Substitutions in a nanobody directed at a Nostocaceae class I SAM-dependent methyltransferase

The nanobody (VHH) covered a largely hydrophobic surface of its target, a class I SAM-dependent methyltransferase from Nostocaceae. The site centered on a β-strand and took in nearby loops, a second strand and part of a helix. All structures and changes in binding came from computation, not experiment.

Target sequence: MGLSDKIVCCLEVPEGENYDTIICFDVLEHLPDPVECLLDFEQWLNPEGKMILNWYFFKGFNQEYPMHLDDPQVIEKFFMKLQSQFLEVFHPYHITGRCYRKLLN

Starting nanobody: QVQLQESGGGLVAAGGSLRLSCAASGNISNMMLAGWYRQAPGKERELVASIFSFGYTNYADSVKGRFTISRDNAKNTVYLAMASLKPEDTAVYYCAANFSPFILFRRITESLFNYWGQGTQVTVSS

Here is the predicted structure of the unmutated complex.
């Protein structure tokens, strides 16, 4: 599935504009390298903006989700990048998805 | 392919209540963002309330505390419970939705919604 292509190819962001909110659900586990999305999100997101994400990096005990990303090396890179560039913040619906803001430098 | 159908509109006395429903049909996934807009005669269409699949809601200041948006994800249905209705709530109410699993925006505007219902009339008599 070409979800990474859909995200990159379908988005034309005017130079100098930033977004206040990014929502990305049920996408990241379908990408070969989800770190690339984090790099894009970091560039697109306003300093005070937020992104709300979920993922399911698991193929299932009976291979219910055979196309899901579950490679430990790729997943580790993703979480290391997420933790290095973003701060998870409280929101009342954290069970459904997790909310992140940029780290202040 | 995706169709949104509103129901539950009608005539009600001031101070009364109504519940609007919006059902999505067709070959669809879950609604990531759904909302209710309204348009009174001679006025621009305005966002009344919106709700994300993960539960975040927004309300126009004019309806906060009186209106409640909710959803039933299993039925792909969104509701607007309207209480303490006032004559200025008289309008055609439109359901709107975005089904994309990936959305980015500065603020919620009409262009963020790519599916719209036909509208249902709500008339509040004084």
């Amino acid at each position: 599935m070409g979800l990474s292509d859909k995200i990159v190819c379908c988005l034309e962001v005017p130079e100098g504009e930033n977004y206040d909110t990014i929502i990305c659900f049920d996408v990241l586990e379908h990408l070969p390298d989800p770190v690339e999305c984090l790099l894009d999100f970091e560039q697109w997101l306003n300093p005070e903006g937020k992104m709300i994400l979920n993922w399911y990096f698991f193929k299932g005990f009976n291979q219910e989700y055979p196309m899901h990303l579950d490679d430990p090396q790729v997943i580790e890179k993703f979480f290391m990048k997420l933790q290095s560039q973003f701060l998870e913040v409280f929101h009342p619906y954290h069970i459904t998805g997790r909310c992140y803001r940029k780290l202040l430098n | 392919q995706v169709q949104l159908q509103e129901s539950g509109g009608g005539l009600v006395a001031a101070g009364g209540s109504l519940r609007l429903s919006c059902a999505a049909s067709g070959n669809i996934s879950n609604m990531m963002l759904a909302g209710w807009y309204r348009q009174a005669p001679g006025k621009e269409r305005e966002l009344v309330a919106s709700i994300f699949s993960f539960g975040y809601t927004n309300y126009a200041d004019s309806v906060k505390g009186r209106f409640t948006i909710s959803r039933d994800n299993a039925k792909n249905t969104v509701y607007l419970a309207m209480a303490s209705l006032k004559p200025e709530d008289t309008a055609v109410y439109y359901c709107a939705a975005n089904f994309s699993p990936f959305i980015l925006f500065r603020r919620i505007t009409e262009s963020l919604f790519n599916y719209w219902g036909q509208g249902t009339q709500v008339t509040v008599s004084s």

Residues are numbered sequentially along each chain, not by an antibody scheme. In the starting model, CDR3 ran along the target strand and the adjoining loop, making backbone hydrogen bonds from Pro101 to target Phe25, Ile103 to target Ile23, and Phe105 to target Asp20 and Thr21. Between these anchors, Phe102 and Leu104 rested on hydrophobic target side chains, while Arg106 made polar contacts at the end of the segment. Met32 of CDR1 and Phe52, Phe54 and Tyr56 of CDR2 covered a patch around target Ile23, Phe25 and Ile52.

(1) F52Y/F102L greatly decreased predicted affinity relative to the starting design. Binder Phe52 had lain against target Ile23, and Phe102 against target Ile7, Leu11, Cys24 and Phe41. The variant could not be placed reliably, so its contacts were unknown. A hydroxyl beside an isoleucine and a smaller side chain at position 102 could each have weakened nonpolar packing, but their effects were not separated.

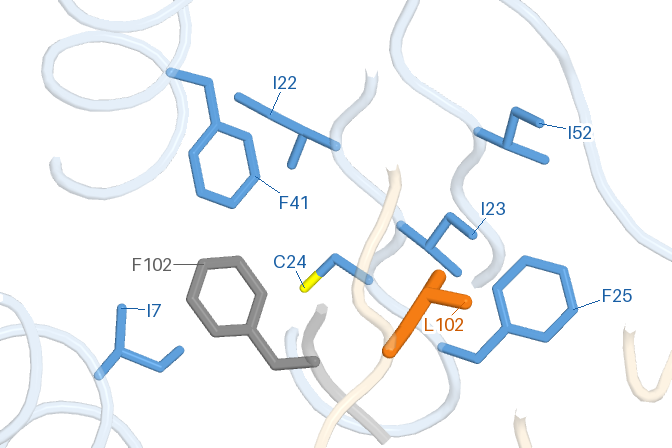
F102L laid onto the earlier design's pose near target Ile7, Cys24 and Phe41, with the old side chain gray, the new one orange and target residues blue. Here and below, any dashes link polar atoms that lie close in one sampled model; a bond that most other predictions lack is treated as absent in the text.

(2) F54I/F105V was computed to be unfavorable. Binder Ile54 kept the contact with target Ile52 but exchanged target Ile23 and Phe25 for His91, Ile95 and Cys99. Val105 preserved the backbone bonds and the packing on target Thr21. Among other shifts, binder Phe52 gained target Thr21 and Ile52, Tyr56 lost its hydrogen bond to target His91, and Pro101 left target Val27. The rearranged CDR2 contacts apparently did not make up for those lost.

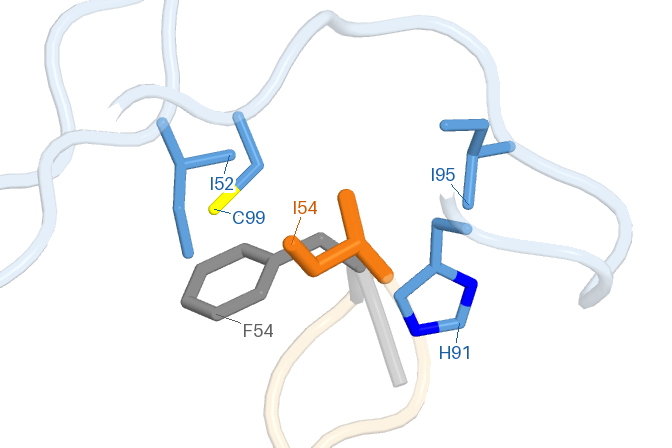
F54I with the old binder laid onto the new pose, beside target Ile52, His91, Ile95 and Cys99.

(3) With F54I/L104F, predicted affinity decreased sharply. No dependable binding geometry emerged. Binder Leu104 had fitted among target Leu11, Tyr19 and Ile22, where a rigid ring may have been too bulky, although the loss of the Phe54 ring could also have contributed.

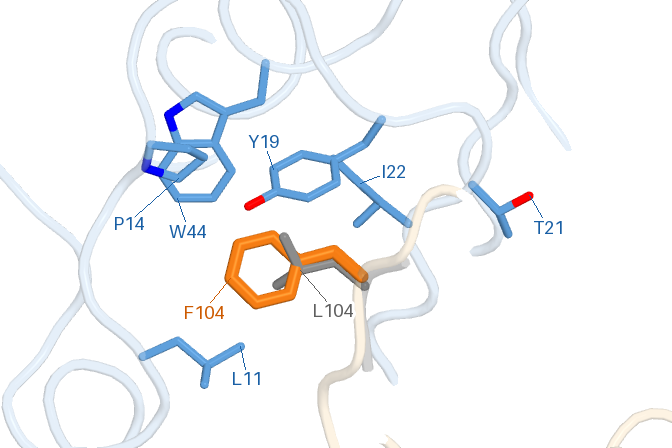
L104F among target Leu11, Tyr19, Ile22 and Trp44.

(4) F102Y/I103M decreased predicted affinity. Binder Tyr102 lay against target Cys9 instead of the hydrophobic cluster that had held phenylalanine. Met103 retained the backbone bond to target Ile23, and binder Phe105 gained packing on that residue. The contacts pointed to position 102, where the hydroxyl was probably ill suited to nonpolar surroundings.

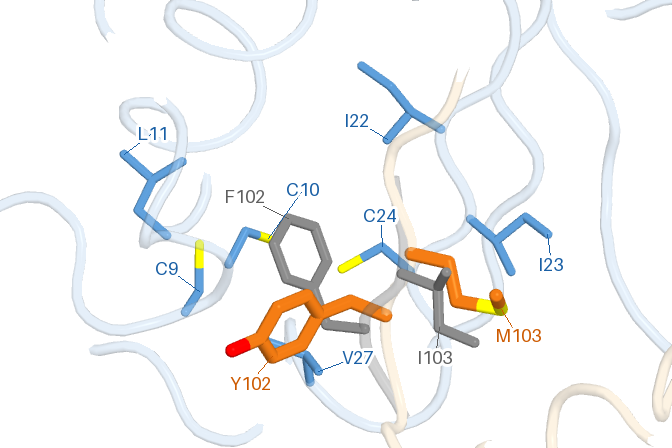
F102Y/I103M near target Cys9, Leu11, Ile23 and Cys24.

(5) F52Y/Y56L was computed to be strongly unfavorable. Binder Tyr56 had contacted target Ile52, His91 and Tyr93, and leucine could not reproduce its hydrogen bond to His91. The modelled complex was too uncertain to interpret. F52Y was shared with variant 1, which suggested, without isolating it, that a hydroxyl near target Ile23 was costly.

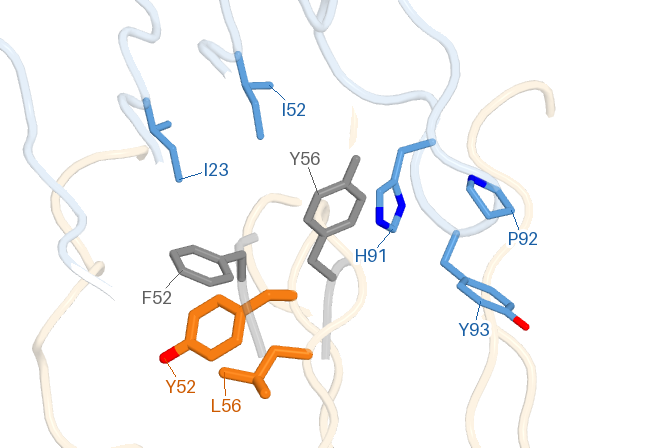
F52Y/Y56L beside target Ile23, Ile52, His91 and Tyr93.

(6) A large decrease in predicted affinity followed F105Y/R106G. Binder Arg106 had formed a salt bridge with target Glu17 and a hydrogen bond to the backbone of target Asn18. Glycine removed that side chain and may have loosened CDR3, while Tyr105 added a hydroxyl to the ring that had covered target Thr21. Without a reliable model, neither explanation could be checked.

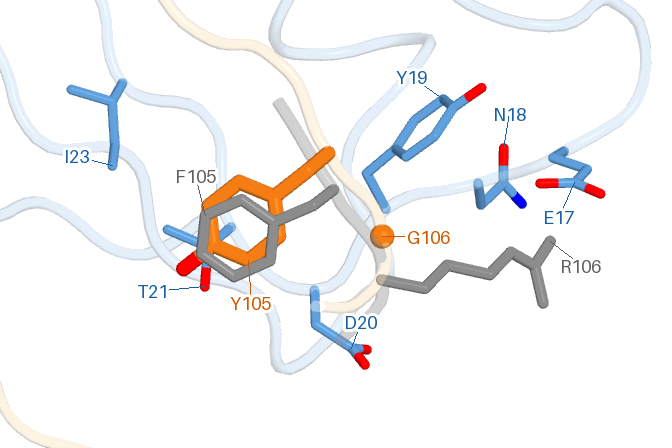
F105Y/R106G alongside target Glu17, Asn18, Asp20 and Thr21.

(7) F102W/L104Y also lowered predicted affinity greatly, leaving the starting design as the running best. Both substitutions enlarged CDR3 side chains that had shared target Leu11. Crowding was a plausible cause, but the nanobody's position was unresolved.

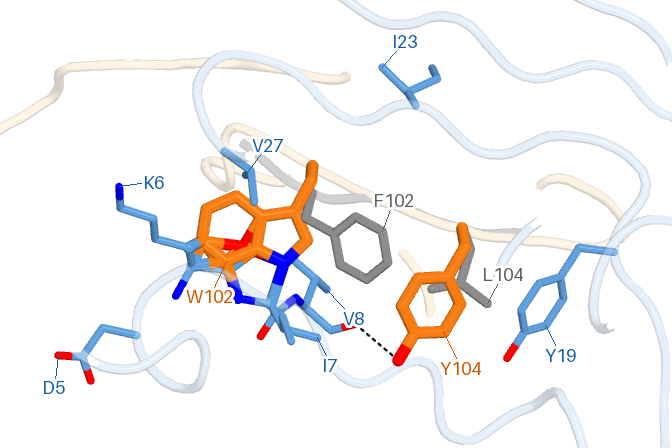
F102W/L104Y with target Ile7, Tyr19, Ile23 and Val27.

(8) Y56S/R106N increased predicted affinity, and both substitutions were carried forward in the new running best. Binder Ser56 only grazed target Tyr93, giving up the tyrosine's other contacts. Asn106 lost the salt bridge to target Glu17 but hydrogen-bonded to the backbone of target Asn18 and Asp20 and lay against Tyr19 and Asp20. Binder Phe105 also reached target Ile23. The short amide may have secured the end of the paired strands better than a long, flexible arginine, although Ser56 could have shared in the gain.

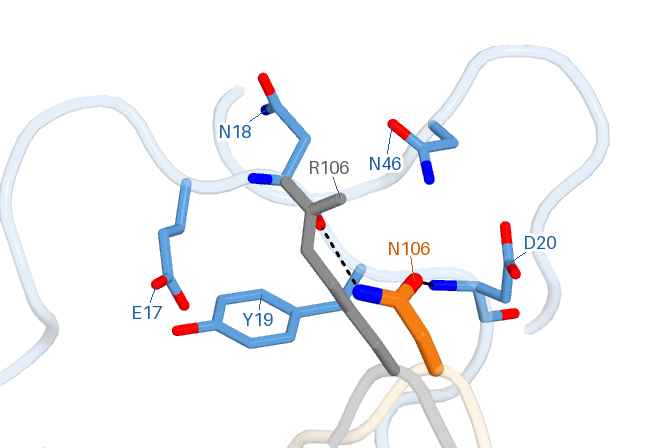
R106N near target Glu17, Asn18, Tyr19 and Asp20.

(9) S100G/N106R was computed to be highly unfavorable against the new running best. Binder Ser100 had made no lasting contact with the target, and the variant had no well-defined placement. Restoring arginine removed the amide that had bonded to target Asn18 and Asp20, and glycine may have made CDR3 more costly to order.

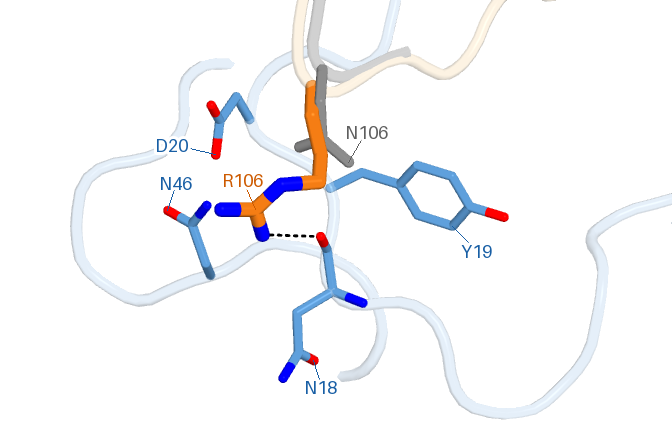
N106R beside target Asn18, Tyr19, Asp20 and Asn46.

(10) Predicted affinity fell steeply with S100G/F105W. Binder Phe105 had spanned target Thr21 and Ile23 while its backbone paired with the target. A larger indole might have disturbed that pairing, or Gly100 might have destabilized the loop. The model was too uncertain to distinguish the two.

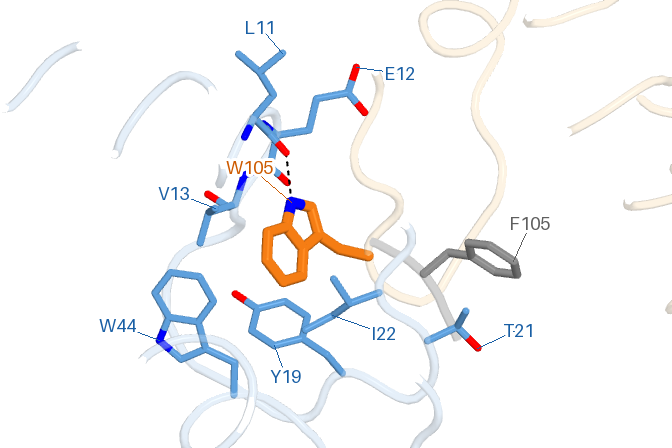
F105W with target Tyr19, Thr21, Ile22 and Trp44.

(11) F54V/L104V decreased predicted affinity. Binder Val54 kept target Phe25 but no longer reached target Ile23 or Ile52. In the running best, Leu104 had contacted target Val13, Tyr19, Ile22 and Trp44, and valine retained all but Trp44. Both shorter side chains appeared to underfill their sites, despite new packing between binder Ile103 and target Ile23.

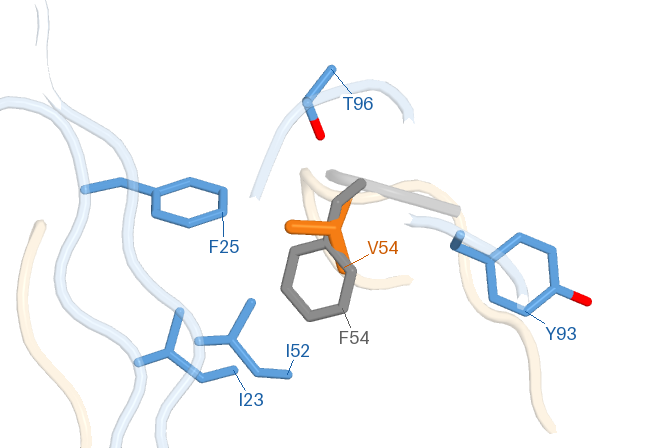
F54V near target Ile23, Phe25 and Ile52.

(12) F54L/G55Y was computed to be very unfavorable. Binder Leu54 made no persistent target contact, whereas Tyr55 settled against target Tyr93, which glycine had only brushed. Binder Phe52 gained target Ile52, and Ile103 gained target Ile23. These additions seemed a poor exchange for the Phe54 contacts, and replacing glycine may also have strained CDR2.

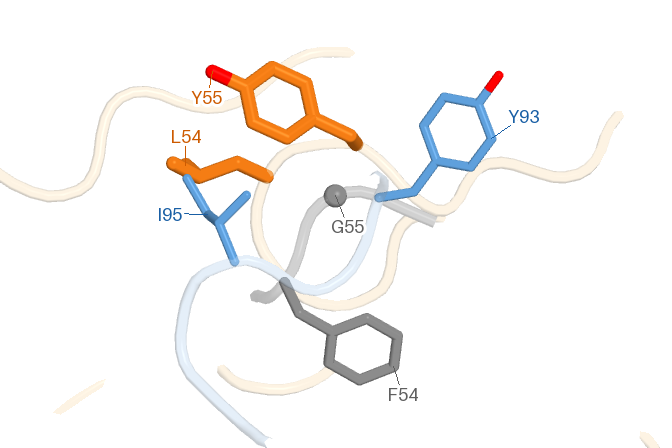
F54L/G55Y with the old binder laid onto the new pose, beside target Tyr93 and Ile95.

(13) F102L/F105T produced a large decrease in predicted affinity. In the running best, Phe102 had contacted target Cys24, Phe41 and Trp44, and Phe105 target Thr21 and Ile23. No trustworthy complex was obtained. Removing both rings, one in favor of a small polar residue, may have left CDR3 with too little hydrophobic surface.

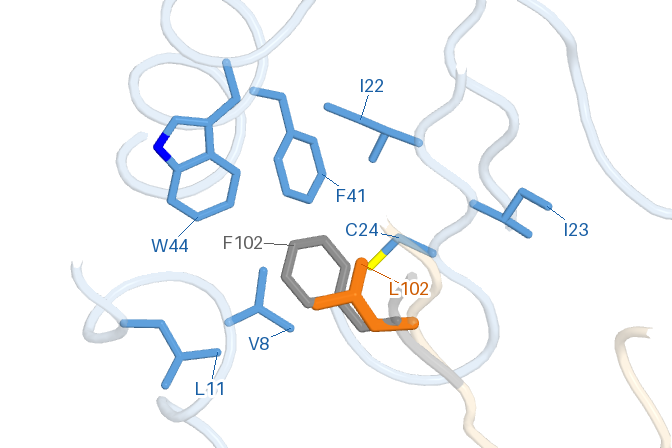
F102L among target Leu11, Cys24, Phe41 and Trp44.

(14) For S100V/F105Q, predicted affinity was again much lower, and the new contacts could not be assigned. A polar glutamine would be expected to cover target Thr21 and Ile23 poorly. However, every substitution of binder Ser100 had accompanied a large decrease, so a role for the serine in shaping CDR3 remained possible.

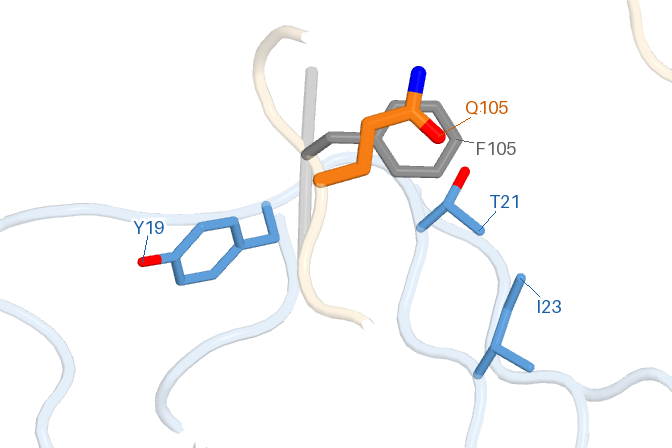
F105Q beside target Tyr19, Thr21 and Ile23.

(15) M32L/F54P was computed to be strongly unfavorable. Binder Met32 and Phe54 had jointly covered target Ile23 and Phe25. Proline removed the aromatic ring and constrained the CDR2 backbone, while branched leucine may have lacked methionine's reach. The variant's orientation was too doubtful to show which mattered.

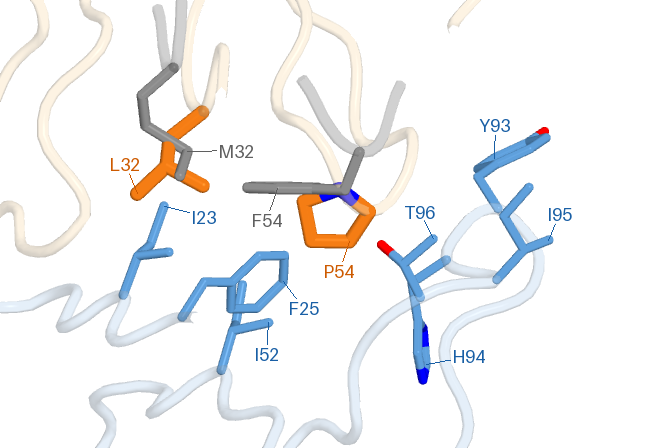
M32L/F54P near target Ile23, Phe25, Ile52 and His94.

(16) P101L/F102L left predicted affinity essentially unchanged and was not carried forward. Binder Leu101 kept the backbone bond to target Phe25 and the contact with target Val27, and added target Lys6. Leu102 held target Cys24 and Phe41 but lost Trp44. A ring at position 102 therefore seemed dispensable. The decreases in variants 1 and 13 may have owed more to the partner substitutions, unless Leu101 compensated here.

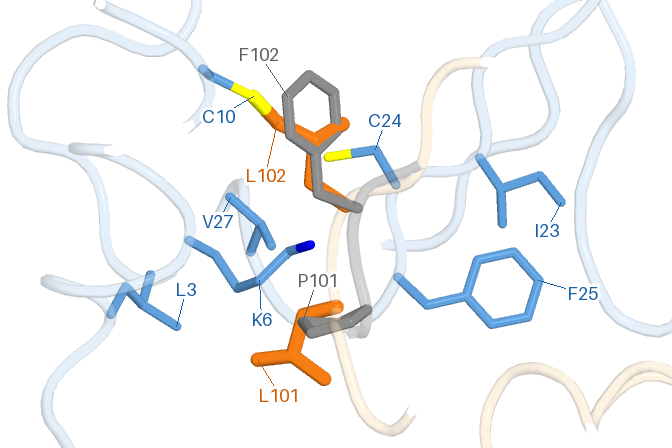
P101L/F102L with target Lys6, Cys24, Phe25 and Val27.

(17) F102I/L104M was computed to be favorable and became the running best. Binder Ile102 kept target Cys24 and Phe41, lost Trp44, and gained target Leu11 and Val27. Met104 gave up target Val13 but retained Tyr19, Ile22 and Trp44. A compact branched residue and a long flexible one may have fitted this hydrophobic surface better as a pair, though neither was tested alone.

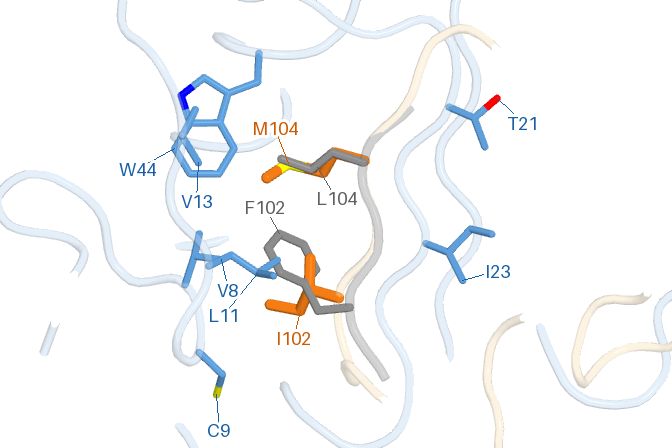
F102I/L104M near target Leu11, Val13, Ile23 and Trp44.

Variant 17 was the best design overall. It carried Y56S/F102I/L104M/R106N, and its predicted affinity was far higher than that of the starting design. Its interface was modelled with confidence and preserved the original backbone pairing, with binder Phe54 also contacting target His94.

Final nanobody: QVQLQESGGGLVAAGGSLRLSCAASGNISNMMLAGWYRQAPGKERELVASIFSFGSTNYADSVKGRFTISRDNAKNTVYLAMASLKPEDTAVYYCAANFSPIIMFNRITESLFNYWGQGTQVTVSS

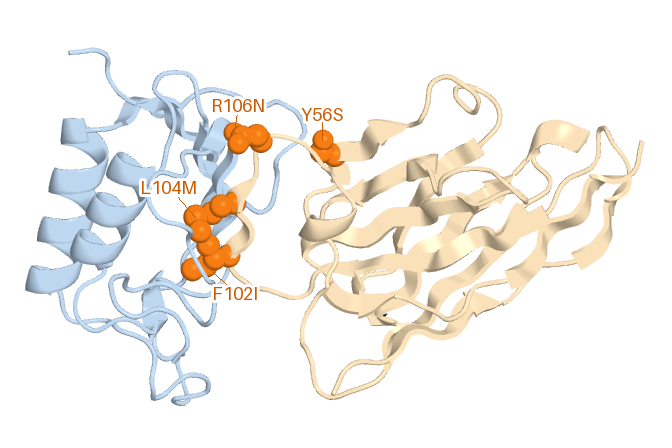
The whole final complex, with the target pale blue, the binder pale orange and the side chains that differ from the start as orange spheres.

Overall, the predictions favored a binder whose positions 101, 103 and 105 paired with the target backbone between Asp20 and Phe25. They favored medium-sized nonpolar side chains in between, with isoleucine at 102 facing target Cys24 and Phe41 and methionine at 104 reaching target Tyr19, Ile22 and Trp44. Phenylalanine was preferred at 105, over target Thr21, and asparagine at 106, bonded to the target backbone. The best designs also kept Met32, Phe52 and Phe54 around target Ile23, whereas the Tyr56 ring and the salt bridge to target Glu17 were dispensable. Because substitutions came in pairs, each preference remained an inference. Within that limit, the predictions argued against replacing Phe54, Ser100 or Phe105, adding a hydroxyl at 52, using tyrosine or tryptophan at 102, and placing either an aromatic ring or a short valine at 104.